Mutating a minibinder against FlgB

The target is the flagellar basal body rod protein FlgB from Verrucomicrobiota.

Target sequence: MIEGLFNQTNYVATKKMMDATTLRQEALASNIANVETPGYQRMDVAESFEKAFSKAISQGGKEAFSDLSASLEVDSTAIAKDETGNTVDLESEVLQLGENQIAHQLESKIITGSLAKLRLAITGRP

Starting binder sequence: MSAIHEARLFNAVIYYEAQGETVDEIKNFMKETAEKVAPSEGEQEKLYETTDEVIEKFKKSLQ

Predicted structure:
Amino acid sequence: MIEGLFNQTNYVATKKMMDATTLRQEALASNIANVETPGYQRMDVAESFEKAFSKAISQGGKEAFSDLSASLEVDSTAIAKDETGNTVDLESEVLQLGENQIAHQLESKIITGSLAKLRLAITGRP
Amino acid sequence: MSAIHEARLFNAVIYYEAQGETVDEIKNFMKETAEKVAPSEGEQEKLYETTDEVIEKFKKSLQ
């Protein structure tokens, strides 16, 4: 979809992605802080959110995104790194943290650009 | 990179491109961000690889 003006669906979807990115930042920071905590299970954004987001993309329209809510859960796919049962792999967490920061910056730019386009649509001025 | 994590970056690239930015501008912005946030050159290079993979997947999706 190519639009030169404000896209309300894009805005709403991006706000929901930012909610998830923000929660994930917290989870990744906590995982890193617990890299040496015996039995600790790494946390991440719930897989149900990721599935619901993908479904909303397929459906389209801002209302498909409005009911989405991000949450954190134990990552059941993670494998213990050693006998302690801890599932945190520090190198992997640091990489995911950087990836999450890139996603956040993209989302922030989308929001800023969306608001600039909304202003143009309302006022007729850049 | 896991399928879930790649999908989130990929979705962000989709919406950013819909703002009218070129694929090259998106890639450059991602790499500049990687330079700012990476704690080491090794980490920066891994983030560049992630960026290149996501961008290439996005380019293929346009075909």

All structures and binding changes described here are computed predictions, not measurements.

1. Which direction does affinity for the target move with Arg8Gln and Glu43Ile? Prediction: Upward. In the binder's first helix, Arg8 forms a salt bridge with target Glu50 but sits near the like-charged target Arg24. Gln8 instead hydrogen-bonds to Arg24 and rests against target Thr21 and Ala103. In the third helix, Ile43 meets target Val94 as the glutamate did. Relief of repulsion and a better hydrophobic match could each contribute. Both mutations are carried forward.

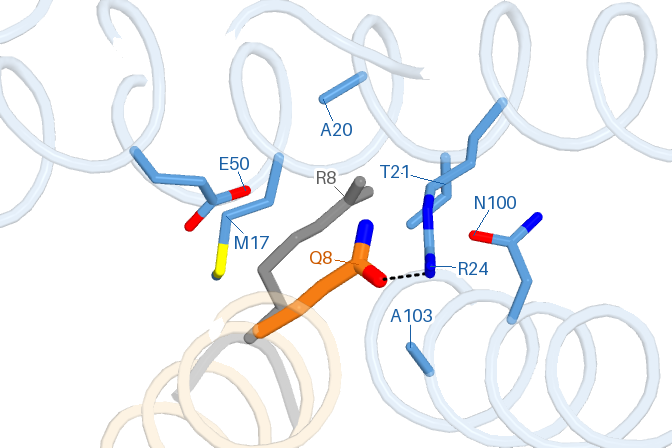
Arg8Gln near target Thr21, Arg24, Glu50 and Ala103, with the old side chain gray, the new one orange and target residues blue. In every panel, a dashed line is a polar contact in that particular model; the text follows the consensus of the predictions, so the two can differ.

2. Can you tell me whether His5Ser and Tyr16Leu damage the interface? Prediction: No, they likely benefit binding. Both sit in the binder's first helix. Ser5 keeps the histidine's hydrogen bonds to target Arg24 and Glu99 and gives up the one to Gln96, while binder Ser2 and Ile4 now reach Arg24. Leu16 covers target Leu106, Lys109 and Ile110 as tyrosine did. Smaller side chains may let the helix settle better, though neither mutation is tested alone. This mutant becomes the best design so far.

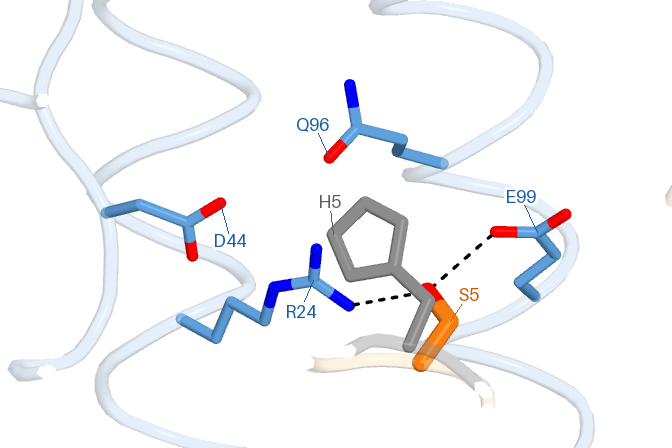
His5Ser beside target Arg24, Asp44, Gln96 and Glu99.

3. Assuming the mutant with Met1Arg and Lys46Leu were built, would it beat the best design so far? Prediction: Probably not; they'd be about even. At the binder's tip, Met1 only grazes target Glu99, and arginine finds no lasting partner. In the third helix, Leu46 loses the lysine's salt bridge to target Glu91 but still touches target Leu95, suggesting that the bridge is dispensable. Neither mutation is kept.

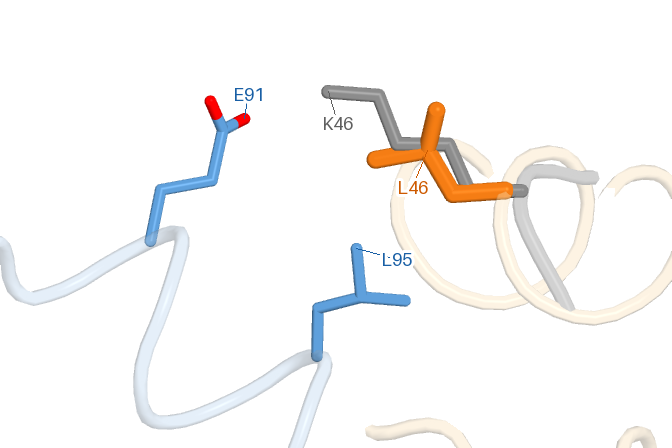
Lys46Leu beside target Glu91 and Leu95.

4. How would you describe the impact of Gln8Met and Leu9Lys on binding? Prediction: Negligible, most likely. In the first helix, Met8 trades a hydrogen bond to target Glu50 for packing against target Met17, Thr21 and Phe53. Lys9 retains the leucine's contacts with target Ile102 and Ala103 and adds Leu106, perhaps because its long carbon chain can stand in for leucine. The mutant is set aside.

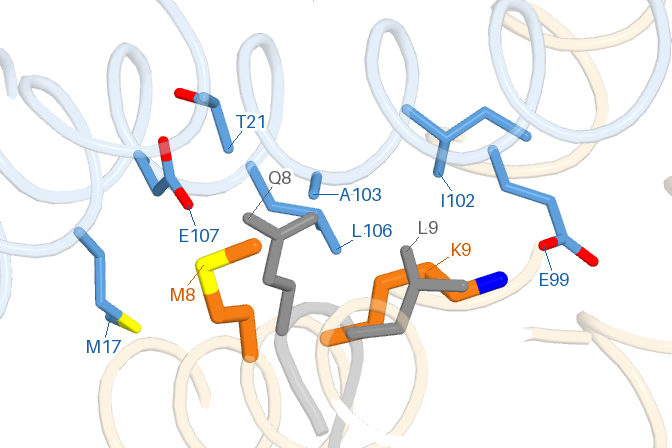
Gln8Met and Leu9Lys among target Met17, Thr21, Ile102, Ala103 and Leu106.

5. Will Glu21Trp and Pro39Tyr let the binder engage the target more strongly? Prediction: No, about as strongly. Both lie in binder loops. Trp21 leans on target Lys109, replacing the glutamate's salt bridge, and Tyr39 meets target Val94 just as proline does. The large rings find no new partners, which may be why they add nothing. Neither is adopted.

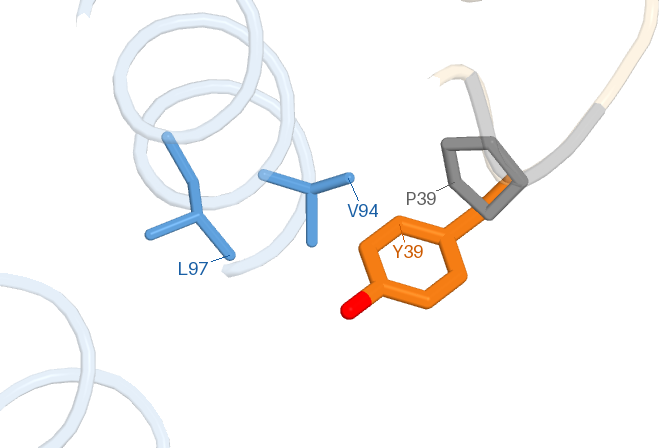
Pro39Tyr near target Val94 and Leu97.

6. Which way does affinity move with Ser5Leu and Leu47Lys? Prediction: Sharply downward. The mutant cannot be placed reliably on the target, so only the old contacts offer clues. Binder Ser5 hydrogen-bonds to target Arg24 and Glu99, which a leucine side chain cannot do. Leu47, in the third helix, nestles among target Leu95, Gly98, Glu99 and Ile102, where burying a charge is probably costly. Either mutation could be responsible, and both are dropped.

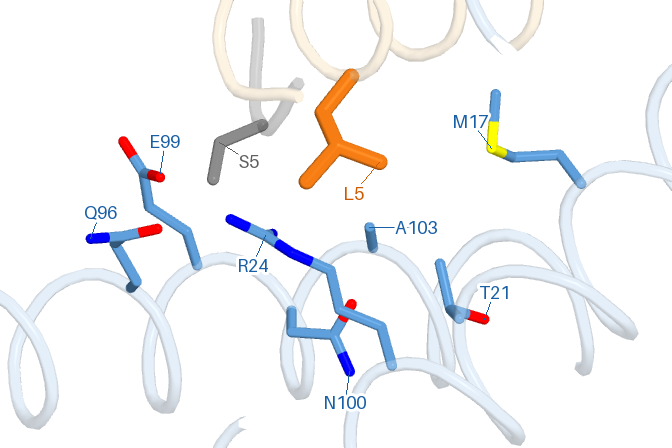
Ser5Leu near target Arg24, Gln96 and Glu99.

7. Can you tell me whether Phe29Ser and Met30Ile harm the interface? Prediction: No, binding likely holds. In the binder's second helix, Phe29 lies across target Gln105, Leu106 and Lys109, whereas Ser29 offers only a hydrogen bond to Lys109. Ile30 preserves the methionine's hydrophobic contact with target Ile102 and Leu106. The ring seems unnecessary in this pairing, but the best design so far stays unchanged.

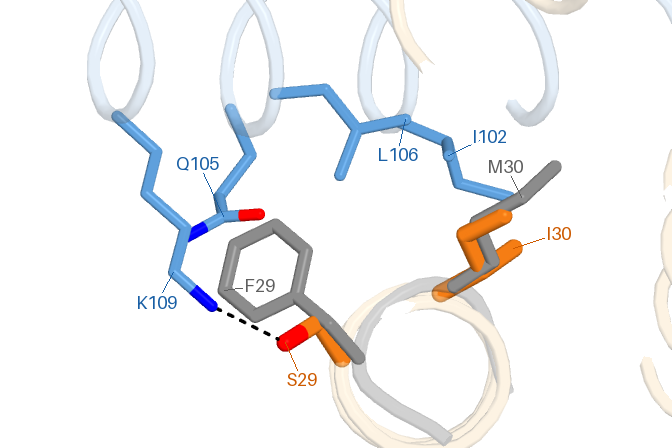
Phe29Ser and Met30Ile facing target Ile102, Gln105, Leu106 and Lys109.

8. If the mutant with Gln8Arg and Leu16Tyr were built, would it beat the best design so far? Prediction: Probably not; it would fall short. Both mutations restore starting residues. Binder Arg8 replaces a hydrogen bond to target Glu50 with salt bridges to Glu50 and Glu107 and further hydrogen bonds, yet again lies near target Arg24. Tyr16 touches the same target residues as leucine, while binder Glu21 loses its bridge to target Lys109. Repulsion or ring bulk may outweigh the added contacts. Neither is kept.

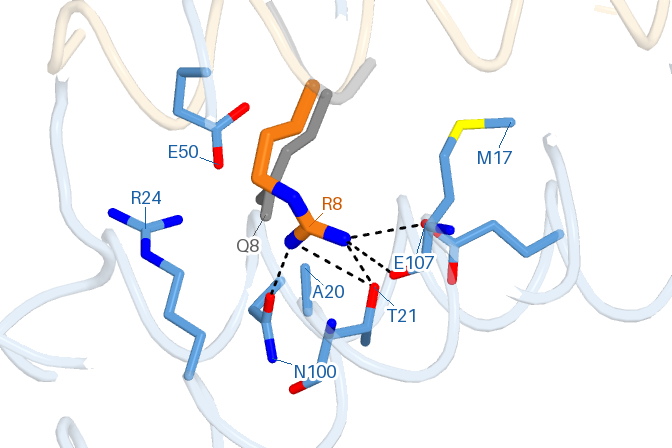
Gln8Arg among target Thr21, Arg24, Glu50, Asn100 and Glu107.

9. How would you describe the effect of Val13Met and Ile43Lys on binding? Prediction: Negligible, most likely. Val13, in the first helix, only brushes target Leu106, and methionine makes no stable contact. Binder Lys43 keeps the isoleucine's contact with target Val94, leaves Leu95 and pairs with Glu91. Binder Lys46 loses its own bridge to that glutamate, so the exchange may simply cancel out. Neither mutation is retained.

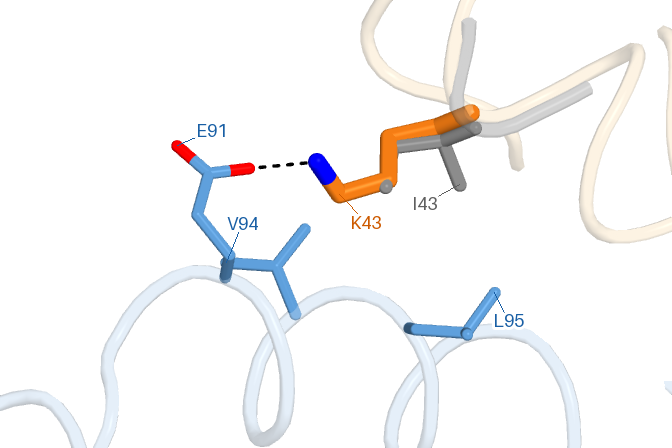
Ile43Lys beside target Glu91, Val94 and Leu95.

10. Will Ser2Thr and Tyr15His let the binder grip the target more strongly? Prediction: No, less strongly. In the first helix, Tyr15 spreads over target Asn10, Ala13, Met17, Ile57 and Ile110. The smaller, more polar histidine hydrogen-bonds to Asn10 but otherwise reaches only Ile110. Near the binder's tip, Thr2 lacks the serine's hydrogen bond to target Arg24, and binder Gln8 also lets go of target Glu50. Any of these losses could matter, and the mutant is discarded.

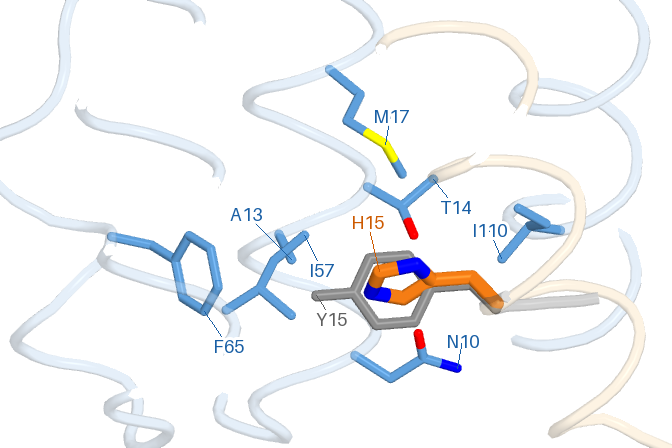
Tyr15His near target Asn10, Ala13, Met17, Ile57 and Ile110.

11. Which direction does affinity take with Ala34Gly and Leu47Lys? Prediction: Steeply downward. No dependable bound arrangement emerges. Ala34, in the second helix, has only a glancing contact with target Ile102, though glycine could loosen that helix. The lysine again replaces the leucine seated against target Leu95 and Ile102. Its presence in mutant 6 as well makes it the likelier cause. Both are dropped.

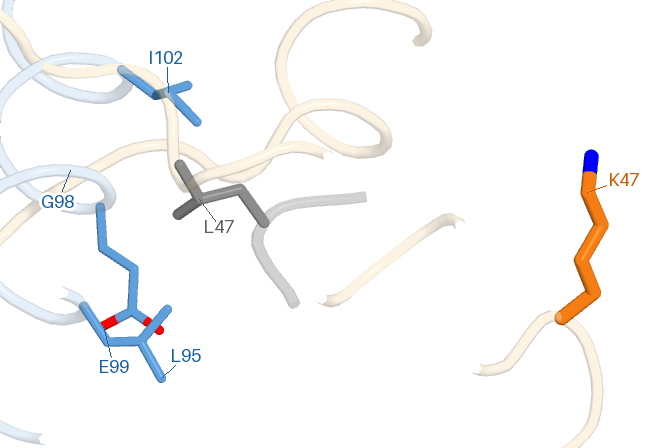
Leu47Lys, laid onto the earlier design's pose, with target Leu95, Gly98, Glu99 and Ile102.

12. Could you tell me whether Tyr15Phe and Thr50Ser damage the interface? Prediction: No, binding likely holds. Binder Phe15 keeps all the tyrosine's packing partners and adds target Phe53. In the third helix, Ser50 touches and hydrogen-bonds to target Glu99 as threonine does. The tyrosine hydroxyl and threonine methyl thus appear expendable, but with no predicted gain, neither mutation is adopted.

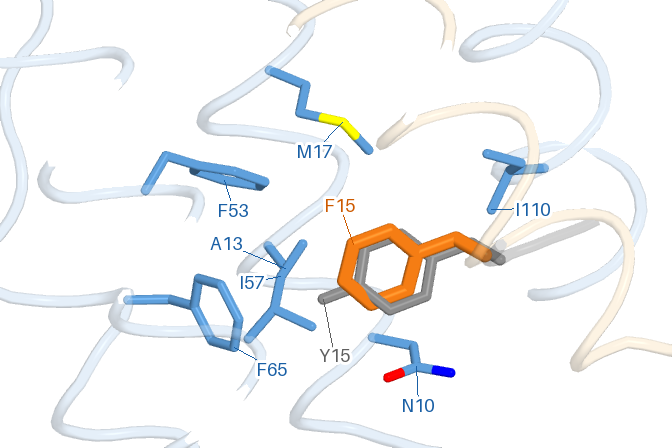
Tyr15Phe among target Asn10, Met17, Phe53, Ile57 and Ile110.

13. Assuming the mutant with Gln8Lys and Leu47Glu were made, would it beat the best design so far? Prediction: Probably not; it would fall far short. Its position on the target is too uncertain to read new contacts. Lys8 would return a positive charge to the vicinity of target Arg24, while Glu47 would put a negative one beside target Glu99 and the hydrophobic Leu95 and Ile102. Both are plausible liabilities, and neither is kept.

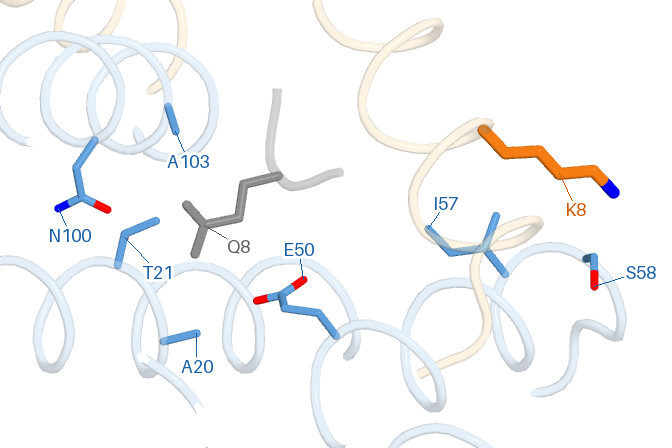
Gln8Lys, laid onto the earlier design's pose, with target Thr21, Glu50, Asn100 and Ala103.

14. How would you describe the impact of Asn11His and Tyr15Leu on binding? Prediction: Negligible, most likely. In the first helix, His11 keeps the asparagine's contact with target Ile57, adds Phe53 and hydrogen-bonds to Ser54. Of the tyrosine's partners, Leu15 retains only target Asn10. Gains at one position may offset losses at the other, or the ring may matter less than its contacts suggest. The mutant is set aside.

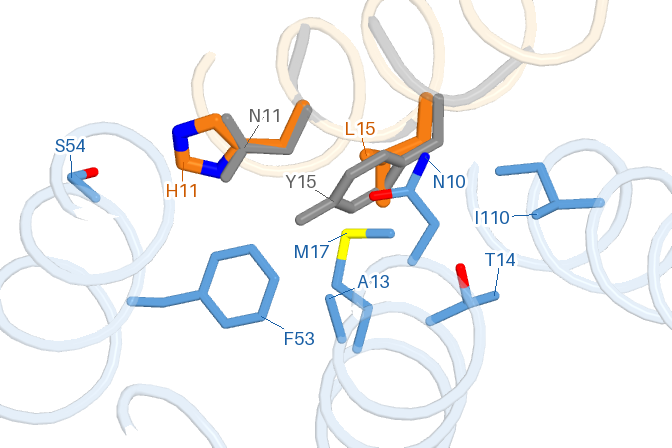
Tyr15Leu and Asn11His near target Asn10, Met17, Phe53 and Ser54.

15. Will Met30Tyr and Leu47Val let the binder engage the target more strongly? Prediction: No, far less strongly. Binder Tyr30 still meets target Ile102 and Leu106. The shorter Val47 reaches only Ile102, losing target Leu95, Gly98 and Glu99. This suggests that position 47 needs reach as well as hydrophobicity, although the tyrosine's bulk may share the blame. Both are discarded.

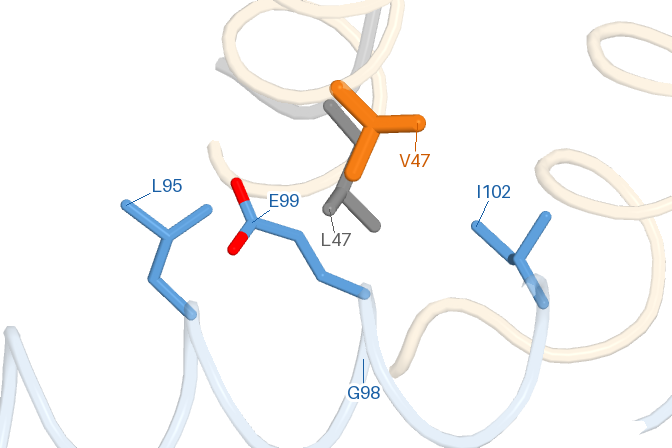
Leu47Val facing target Leu95, Gly98, Glu99 and Ile102.

16. Which way does affinity move with Ile4Leu and Leu16Phe? Prediction: Downward. In the first helix, Leu4 keeps contact with target Arg24 and Glu50 and adds Val45, while Phe16 retains target Leu106, Lys109 and Ile110. These contacts do not explain the drop. Elsewhere, binder Gln8, Tyr15 and Gln19 lose contacts with target Glu50, Ile110 and Gly113 respectively, so the helix may have shifted. Neither mutation is kept.

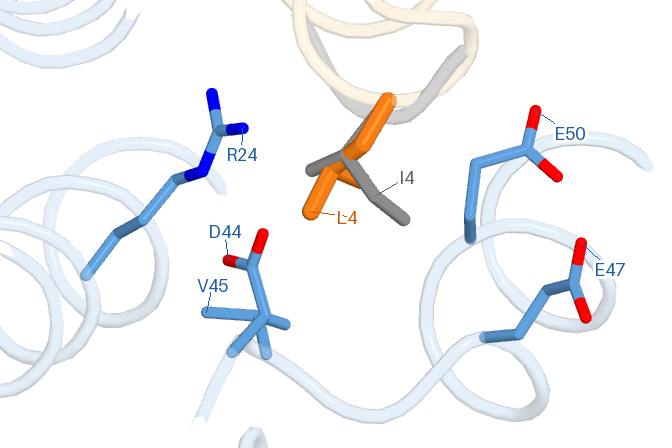
Ile4Leu near target Arg24, Val45 and Glu50.

The best design overall is mutant 2, carrying His5Ser, Arg8Gln, Tyr16Leu and Glu43Ile. Its interface is modelled with confidence, and it is predicted to bind far better than the starting design.

Final binder sequence: MSAISEAQLFNAVIYLEAQGETVDEIKNFMKETAEKVAPSEGIQEKLYETTDEVIEKFKKSLQ

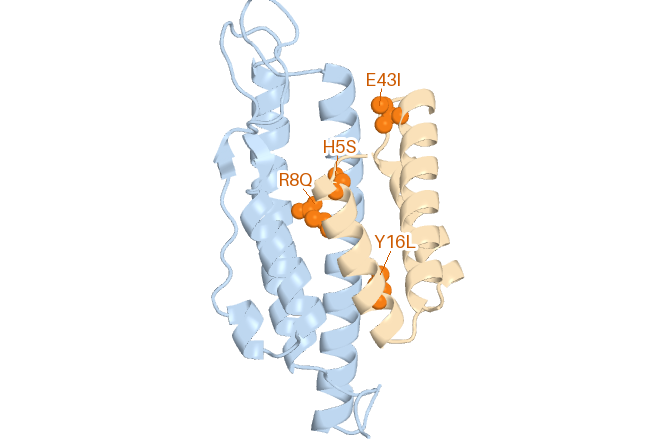
The final complex, with the target pale blue, the binder pale orange and side chains that differ from the start as orange spheres.

What does this target want from a binder? The predictions favor hydrophobic cover along the target helix running from Val94 to Ile110, supplied by binder positions 9, 12, 16, 30, 43 and 47. Leucine at 47 is the clearest preference: every mutant with lysine, glutamate or valine there is predicted to bind far worse, though each carries a second mutation. At binder position 16, leucine appears preferable to an aromatic ring.

Near target Arg24, the predictions favor serines at binder positions 2 and 5, and an uncharged glutamine or methionine at 8 over arginine or lysine. Tyrosine or phenylalanine at binder position 15 covers the patch around target Met17. Leucine there is tolerated alongside His11, whereas histidine paired with Thr2 is disfavored. A small hydroxyl side chain at binder position 50 suits target Glu99. Larger loop residues and extra salt bridges bring no predicted benefit in the combinations tried.